# A nanobody against a heavy-metal-associated domain

The starting design is a nanobody that sets its three binding loops, CDR1 to CDR3, against a helix and an adjoining strand of a heavy-metal-associated domain-containing protein from a Nitrososphaeria archaeon. All structures and outcomes here are predictions, with no measured affinities behind them.

Target: MVEGKARGVFRILNMDCTSCTRAISRTLYKLDGVIDVSFNYISDKIYVEYDPEKVTMDDIKKAVKKIGFKIIEF

Starting nanobody: QVQLQESGGGLVQAGGSLRLSCTYSGQTDDVVGFGWFRQAPGKERETVATIRIYHGSTQYADAVKGRFTISRDNAKDTVYLEMNSLKPEDTAVYYCASRYLTDGGNAEWNWGQGTQVTVSS

Modelled complex:
């Protein structure tokens, strides 16, 4: 079956620099299977559209943690 | 900023083939992908195909699956759209686009000027 899109919603707990969202976004776009990344600054949420056959929510969290951020699923 | 220059458009008979080229220049550090879009007269611009820069994964509109192929040649800084089995309904202006990260981390499209493709019956 052709895989569908999945959507993950996350929050970054220690985002305290203005350039942090760009670094997080760049890291996530490097993951095979990440389709789109967007931020809502009012709610401090990150929305990730992804192909669940190529990448998992755990992979997304691990990649963000590796560059120094605390991330939780919402 | 990435500058984009499309070429390869023209007039082709139905059933024919055409290859569009898009050369890109400038800073690509924040570019995450490229794409081809098209717009027929009186219609909204629509996605045709996209390609990711890091892994080369591609996506296609249903109307072109199996007929069109997007590819990228890193050595030539060029993105291609191979169009086969062309139909009159493929007639449109085709736009190359880059997907880039803004300072806020959200991605936006940066458009080229477009190249006309006309498919005659």
């Amino acid at each position: 079956m052709v895989e569908g899109k999945a959507r993950g919603v996350f929050r970054i707990l220690n985002m305290d620099c203005t350039s942090c969202t760009r670094a997080i976004s760049r890291t996530l776009y490097k993951l095979d299977g990440v389709i789109d990344v967007s931020f809502n600054y009012i709610s401090d949420k990150i929305y990730v559209e992804y192909d669940p056959e190529k990448v998992t929510m755990d992979d997304i969290k691990k990649a963000v943690k590796k560059i120094g951020f605390k991330i939780i699923e919402f | 900023q990435v500058q984009l220059q499309e070429s390869g458009g023209g007039l082709v008979q139905a059933g024919g083939s055409l290859r569009l080229s898009c050369t890109y220049s400038g800073q690509t550090d924040d570019v995450v992908g490229f794409g081809w879009f098209r717009q027929a007269p009186g219609k909204e611009r629509e996605t045709v195909a996209t390609i990711r820069i890091y892994h080369g994964s591609t996506q296609y509109a249903d109307a072109v699956k199996g007929r069109f192929t997007i590819s990228r040649d890193n050595a030539k800084d060029t993105v291609y759209l191979e169009m086969n089995s062309l139909k009159p309904e493929d007639t449109a202006v085709y736009y190359c686009a880059s997907r880039y990260l803004t300072d806020g981390g959200n991605a936006e499209w940066n458009w080229g000027q477009g190249t006309q493709v006309t498919v005659s019956s």

Numbering runs sequentially along each chain, without an antibody scheme. CDR1 meets the target's helix at Arg22, Arg26 and Tyr29. CDR2 covers the stretch from Tyr29 to Ile35, and CDR3 reaches from the helix to the strand at Asp36, Ser38 and Phe39. Every change is made in the binder, and each mutant is compared with the working design, the best one so far.

## Across the three loops

The binder's Val32 in CDR1 rests against target Tyr29, and the backbone of Gly104 in CDR3 hydrogen-bonds to target Thr21 and Tyr41. Do V32H and G104A together make a better binder?

Result: No, a poorer one is predicted. The mutant has no reliable pose. A larger, polar histidine may fit badly against Tyr29, or alanine may strain the loop, but the two effects cannot be separated.

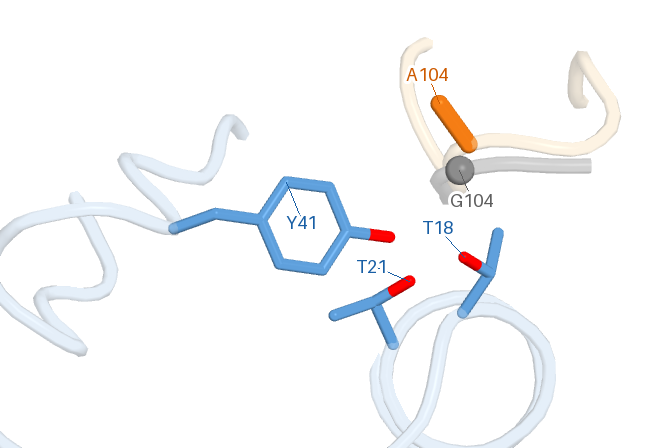
G104A near target Thr18, Thr21 and Tyr41, with the old side chain in gray, the new in orange and target residues in blue. Only one of the repeated predictions is pictured each time, with dashes for its possible hydrogen bonds; some don't hold up in repeat predictions, and the text doesn't count them.

The binder's Arg99 in CDR3 forms a salt bridge with target Asp36. What binding outcome is expected for R99Q?

Result: Likely comparable to the working design, which keeps arginine. Glutamine only grazes Tyr29 and Asp36. The salt bridge seems to add little, perhaps because water competes for both charges.

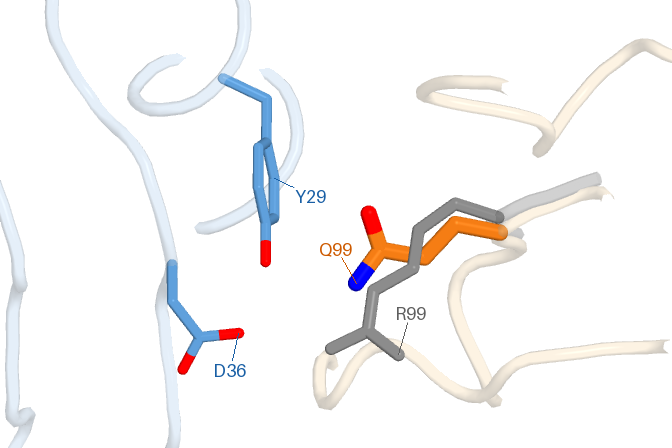
R99Q beside target Tyr29 and Asp36.

The binder's Tyr54 in CDR2 lies against target Lys30. How does Y54L affect complex formation?

Result: It is predicted to be about unaffected, and tyrosine stays. Leucine still contacts Lys30, suggesting that a nonpolar surface is enough there. Elsewhere, binder Asn106 gains a hydrogen bond to Tyr41, while Asp103 loses its salt bridge with Arg22.

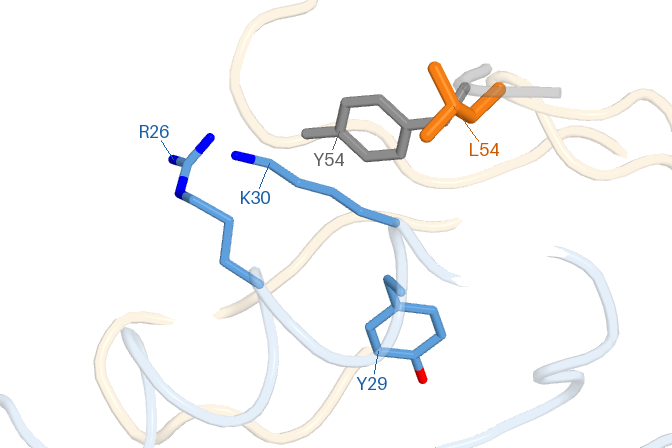
Y54L with target Arg26, Tyr29 and Lys30.

## The CDR3 loop

The backbone of binder Gly105 hydrogen-bonds to Ser25 on the target's helix. Where does G105D land relative to the working design?

Result: Below it in predicted binding, with no dependable pose. The loop probably runs too close to the target here to admit a side chain, particularly a charged one.

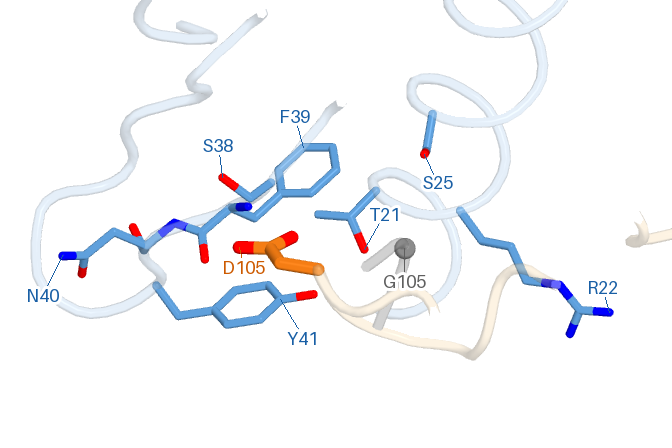
G105D, laid onto the earlier design's pose, among target residues including Thr21, Ser25, Phe39 and Tyr41.

The binder's Asn106 sits against target Ser38 and Phe39 and hydrogen-bonds to the Phe39 backbone. What does N106I do to the strength of the complex?

Result: It is predicted to weaken it, and the mutant's placement is uncertain. Isoleucine has no polar group to offer the strand's backbone, which may explain the loss.

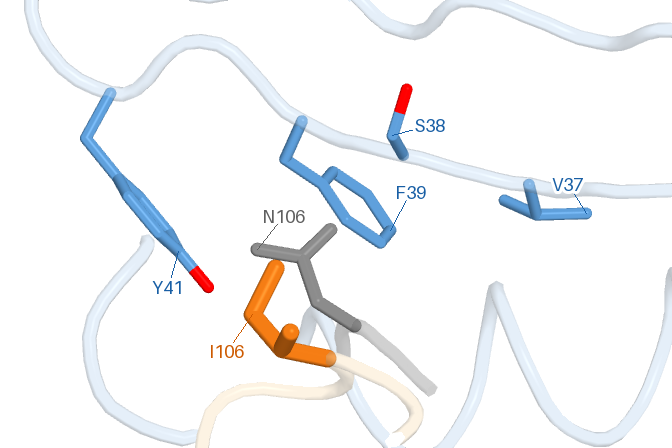
N106I beside target Val37, Ser38, Phe39 and Tyr41.

The binder's Leu101 nestles against Ser25, Arg26 and Tyr29 of the target's helix. Is the L101Y mutant a better binder?

Result: No, the two are predicted to be on par, so leucine stays. Tyrosine keeps those contacts and reaches Arg22, but binder Asp30 loses its salt bridge with Arg26. The gain and loss may cancel.

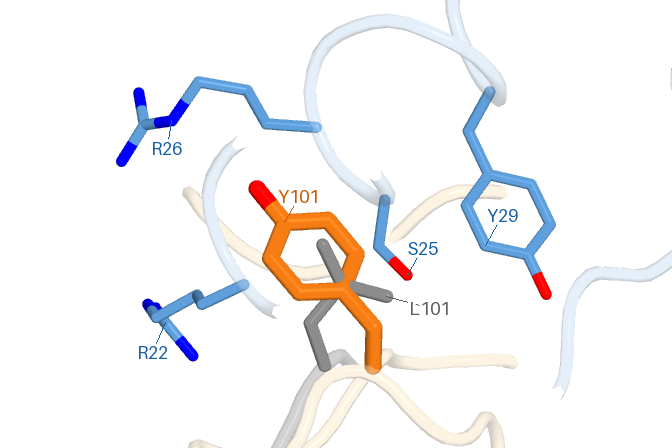
L101Y against target Arg22, Ser25, Arg26 and Tyr29.

The binder's Gly104 holds target Thr21 and Tyr41 through its backbone. What is the expected outcome of G104N?

Result: Binding is likely comparable, and glycine is retained. Asparagine preserves both hydrogen bonds and leans on Tyr41, so a side chain can fit here. Asparagine adopts glycine-like backbone shapes more readily than alanine does, so this does not settle which change hurt the V32H and G104A mutant.

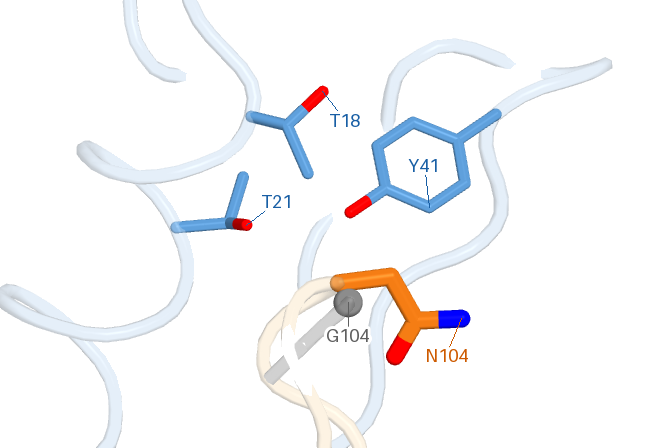
G104N near target Thr18, Thr21 and Tyr41.

## CDR2 and neighbouring CDR1

The binder's Arg52 lies against target Tyr29 and Ile35 and hydrogen-bonds to the Ile35 backbone, while Ser57 only brushes target Asp32 and Lys54. How do R52W and S57N together affect complex formation?

Result: It is predicted to be strongly favoured, and this mutant becomes the working design. Trp52 keeps arginine's contacts, and Asn57 hydrogen-bonds to Lys54. Binder His55 moves its hydrogen bond from the backbone of Lys30 to that of Val34. Tryptophan plausibly suits this patch by offering a broad nonpolar face along with a hydrogen-bond donor, though either change could contribute to the gain.

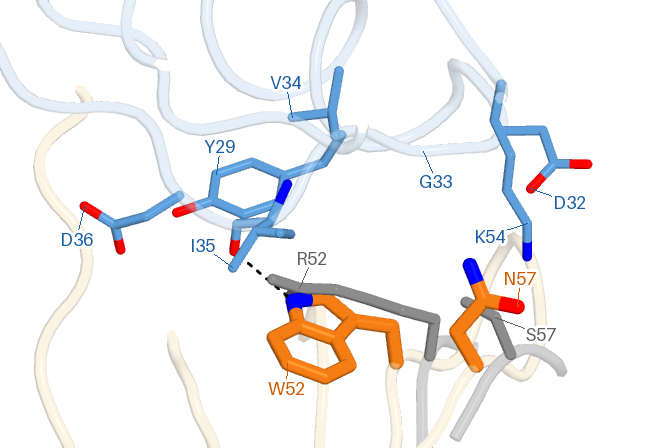
R52W and S57N with target residues including Tyr29, Asp32, Ile35 and Lys54.

The backbone of binder Asp29 in CDR1 hydrogen-bonds to target Arg26, and Tyr54 now touches both Tyr29 and Lys30. Where does a mutant with D29S and Y54N land?

Result: Far below the working design in predicted binding. Ser29 makes no lasting contact, and Asn54 touches only Lys30. Trp52 loses its Tyr29 contact and its bond to Ile35, and His55 loses its bond to Val34. New contacts, from His55 to Leu31 and from the CDR3 backbone to Arg22, evidently do not compensate. CDR2 appears to slip, but neither change can be singled out.

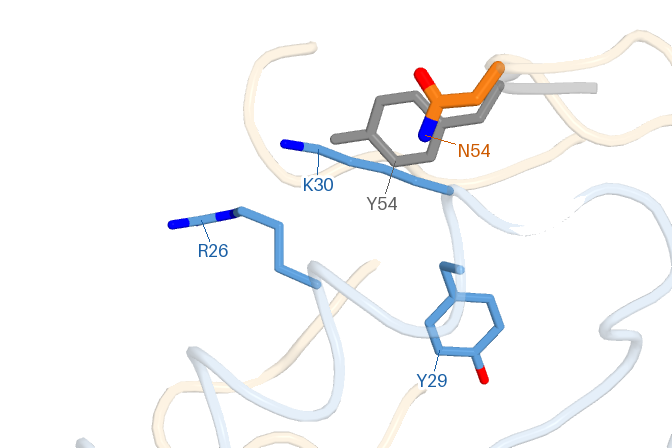
Y54N with target Arg26, Tyr29 and Lys30.

## Contact residues and their neighbours

The binder's Gly105 still bonds to target Ser25 through its backbone. What does G105T do to the strength of the complex?

Result: It is predicted to weaken it greatly. Threonine loses that bond and only skims Thr21 and Tyr41. The binder picks up contacts with Thr18, Arg22 and Ile35, while Trp52 parts from Tyr29. As with aspartate, a side chain here seems to disturb the loop's close approach.

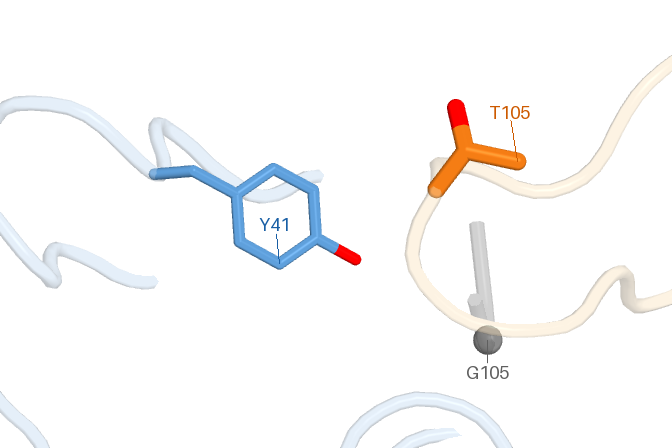
G105T near target Tyr41, with the old binder laid onto the new pose.

The binder's Ile53 in CDR2 has no stable contact with the target. Does I53V make a better binder?

Result: Yes, it is predicted to, and it joins the working design. Valine makes no stable contact either, so the interface does not explain the gain. A smaller side chain may help the loop settle.

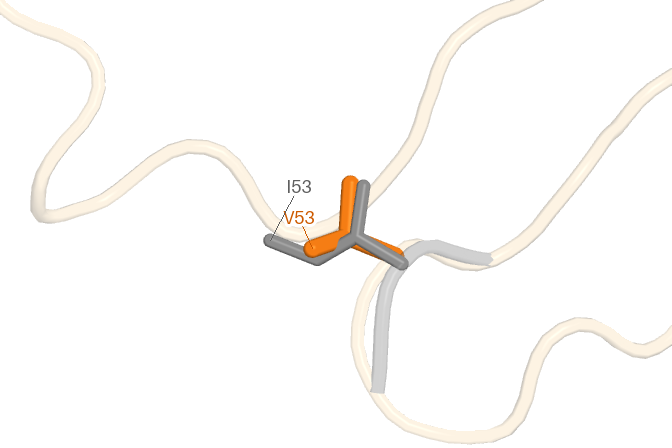
I53V, with no target residue close enough to be drawn.

In this working design, binder Leu101 touches target Arg22 as well as Ser25, Arg26 and Tyr29. What is expected of L101Y in this setting?

Result: Binding is likely to be severely impaired. Tyrosine touches the same residues, and binder Asp30 again loses its salt bridge with Arg26. Leucine already reaches Arg22, so the ring may now have nothing to offer in return. A change tolerated in one design need not be tolerated in its descendants.

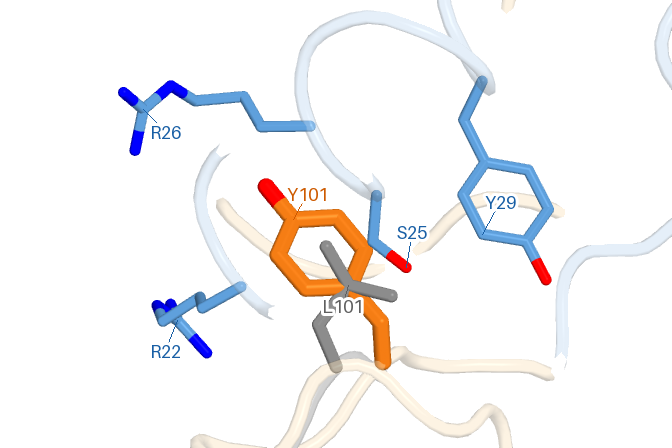
L101Y with target Arg22, Ser25, Arg26 and Tyr29.

The binder's Trp52 covers target Tyr29 and Ile35 and bonds to the Ile35 backbone. How does W52Q affect complex formation?

Result: It is predicted to be disfavoured. Glutamine keeps the hydrogen bond but gives up the packing, and binder His55 loses its bond to Val34. This suggests that tryptophan's ring matters beyond the hydrogen bond it supplies.

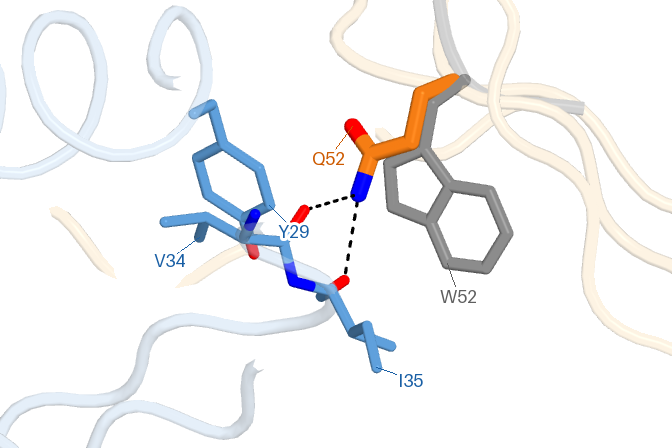
W52Q beside target Tyr29, Val34 and Ile35.

The binder's Leu101 sits among target Arg22, Ser25, Arg26 and Tyr29. Where does L101E land?

Result: Far below the working design in predicted binding, without a trustworthy pose. Despite the nearby arginines, this site seems to need nonpolar packing, and burying a carboxylate is costly.

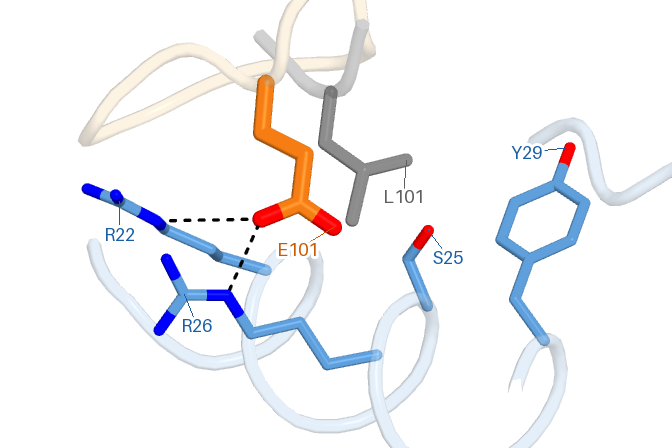
L101E among target Arg22, Ser25, Arg26 and Tyr29.

The binder's Gly33 in CDR1 makes no lasting contact with the target. What does G33A do to the strength of the complex?

Result: It is predicted to strengthen it, and the change is carried forward. Alanine also stays clear of the target, so contacts offer no explanation. It may stiffen the backbone or fill a small space within the binder.

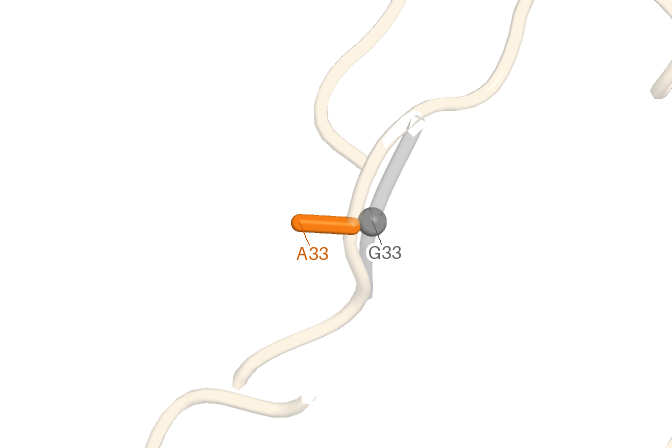
G33A, with no target residue near enough to be shown.

The binder's Thr102 in CDR3 only lightly touches target Arg22. Does T102W make a better binder?

Result: No, a much poorer one is predicted. Tryptophan finds no steady partner, and the hydrogen bonds from binder Gly104 to Thr21, Gly105 to Ser25 and Asn106 to Phe39 all disappear. Binder Trp52 gains contact with Tyr29, and Tyr54 with Arg26, but the bulky ring probably displaces CDR3.

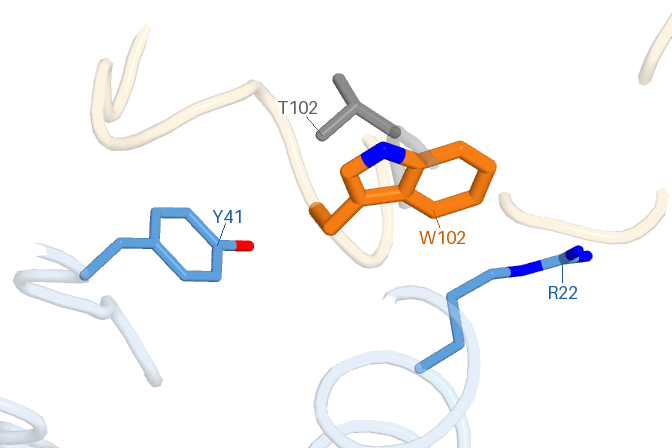
T102W near target Arg22 and Tyr41.

## The whole interface

The best design carries G33A, R52W, I53V and S57N. It is predicted to bind far better than the start, with moderate confidence in the modelled interface.

Final nanobody: QVQLQESGGGLVQAGGSLRLSCTYSGQTDDVVAFGWFRQAPGKERETVATIWVYHGNTQYADAVKGRFTISRDNAKDTVYLEMNSLKPEDTAVYYCASRYLTDGGNAEWNWGQGTQVTVSS

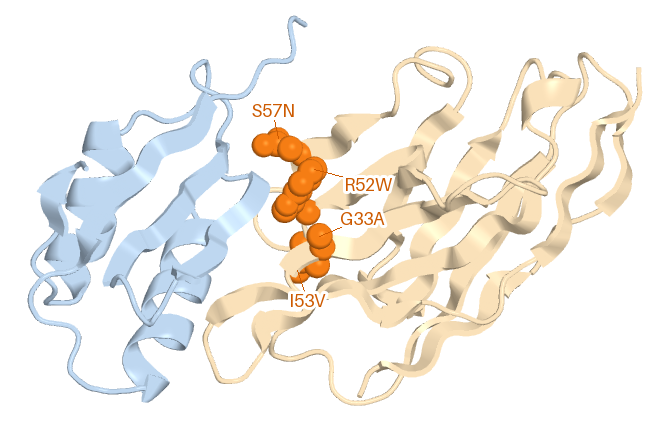
The final complex, with the target in pale blue, the binder in pale orange and the side chains that differ from the start as orange spheres.

The predictions favour a binder that combines nonpolar packing with hydrogen bonds to the target's backbone. In CDR2, they favour tryptophan at 52 against target Ile35, supported by His55 bonding to Val34 and a sizeable side chain at 54 against Lys30. Asn57, never tested alone, bonds to target Asp32 in the final model. Behind the contacts, Ala33 and Val53 are preferred.

In CDR3, they favour leucine at 101 against the helix, glycine at 105 beside Ser25, and asparagine at 106 to bond with the Phe39 backbone. Binder Asp30 and Asp103 pair with the helix's arginines and Val32 rests on Tyr29, though none was changed alone. Positions 99 and 104 tolerate glutamine and asparagine, respectively, in the starting design.

The changes to avoid, by these predictions, are a side chain at 105, great bulk at 102, an acid or a large ring at 101, and loss of the ring at 52 or the polar group at 106.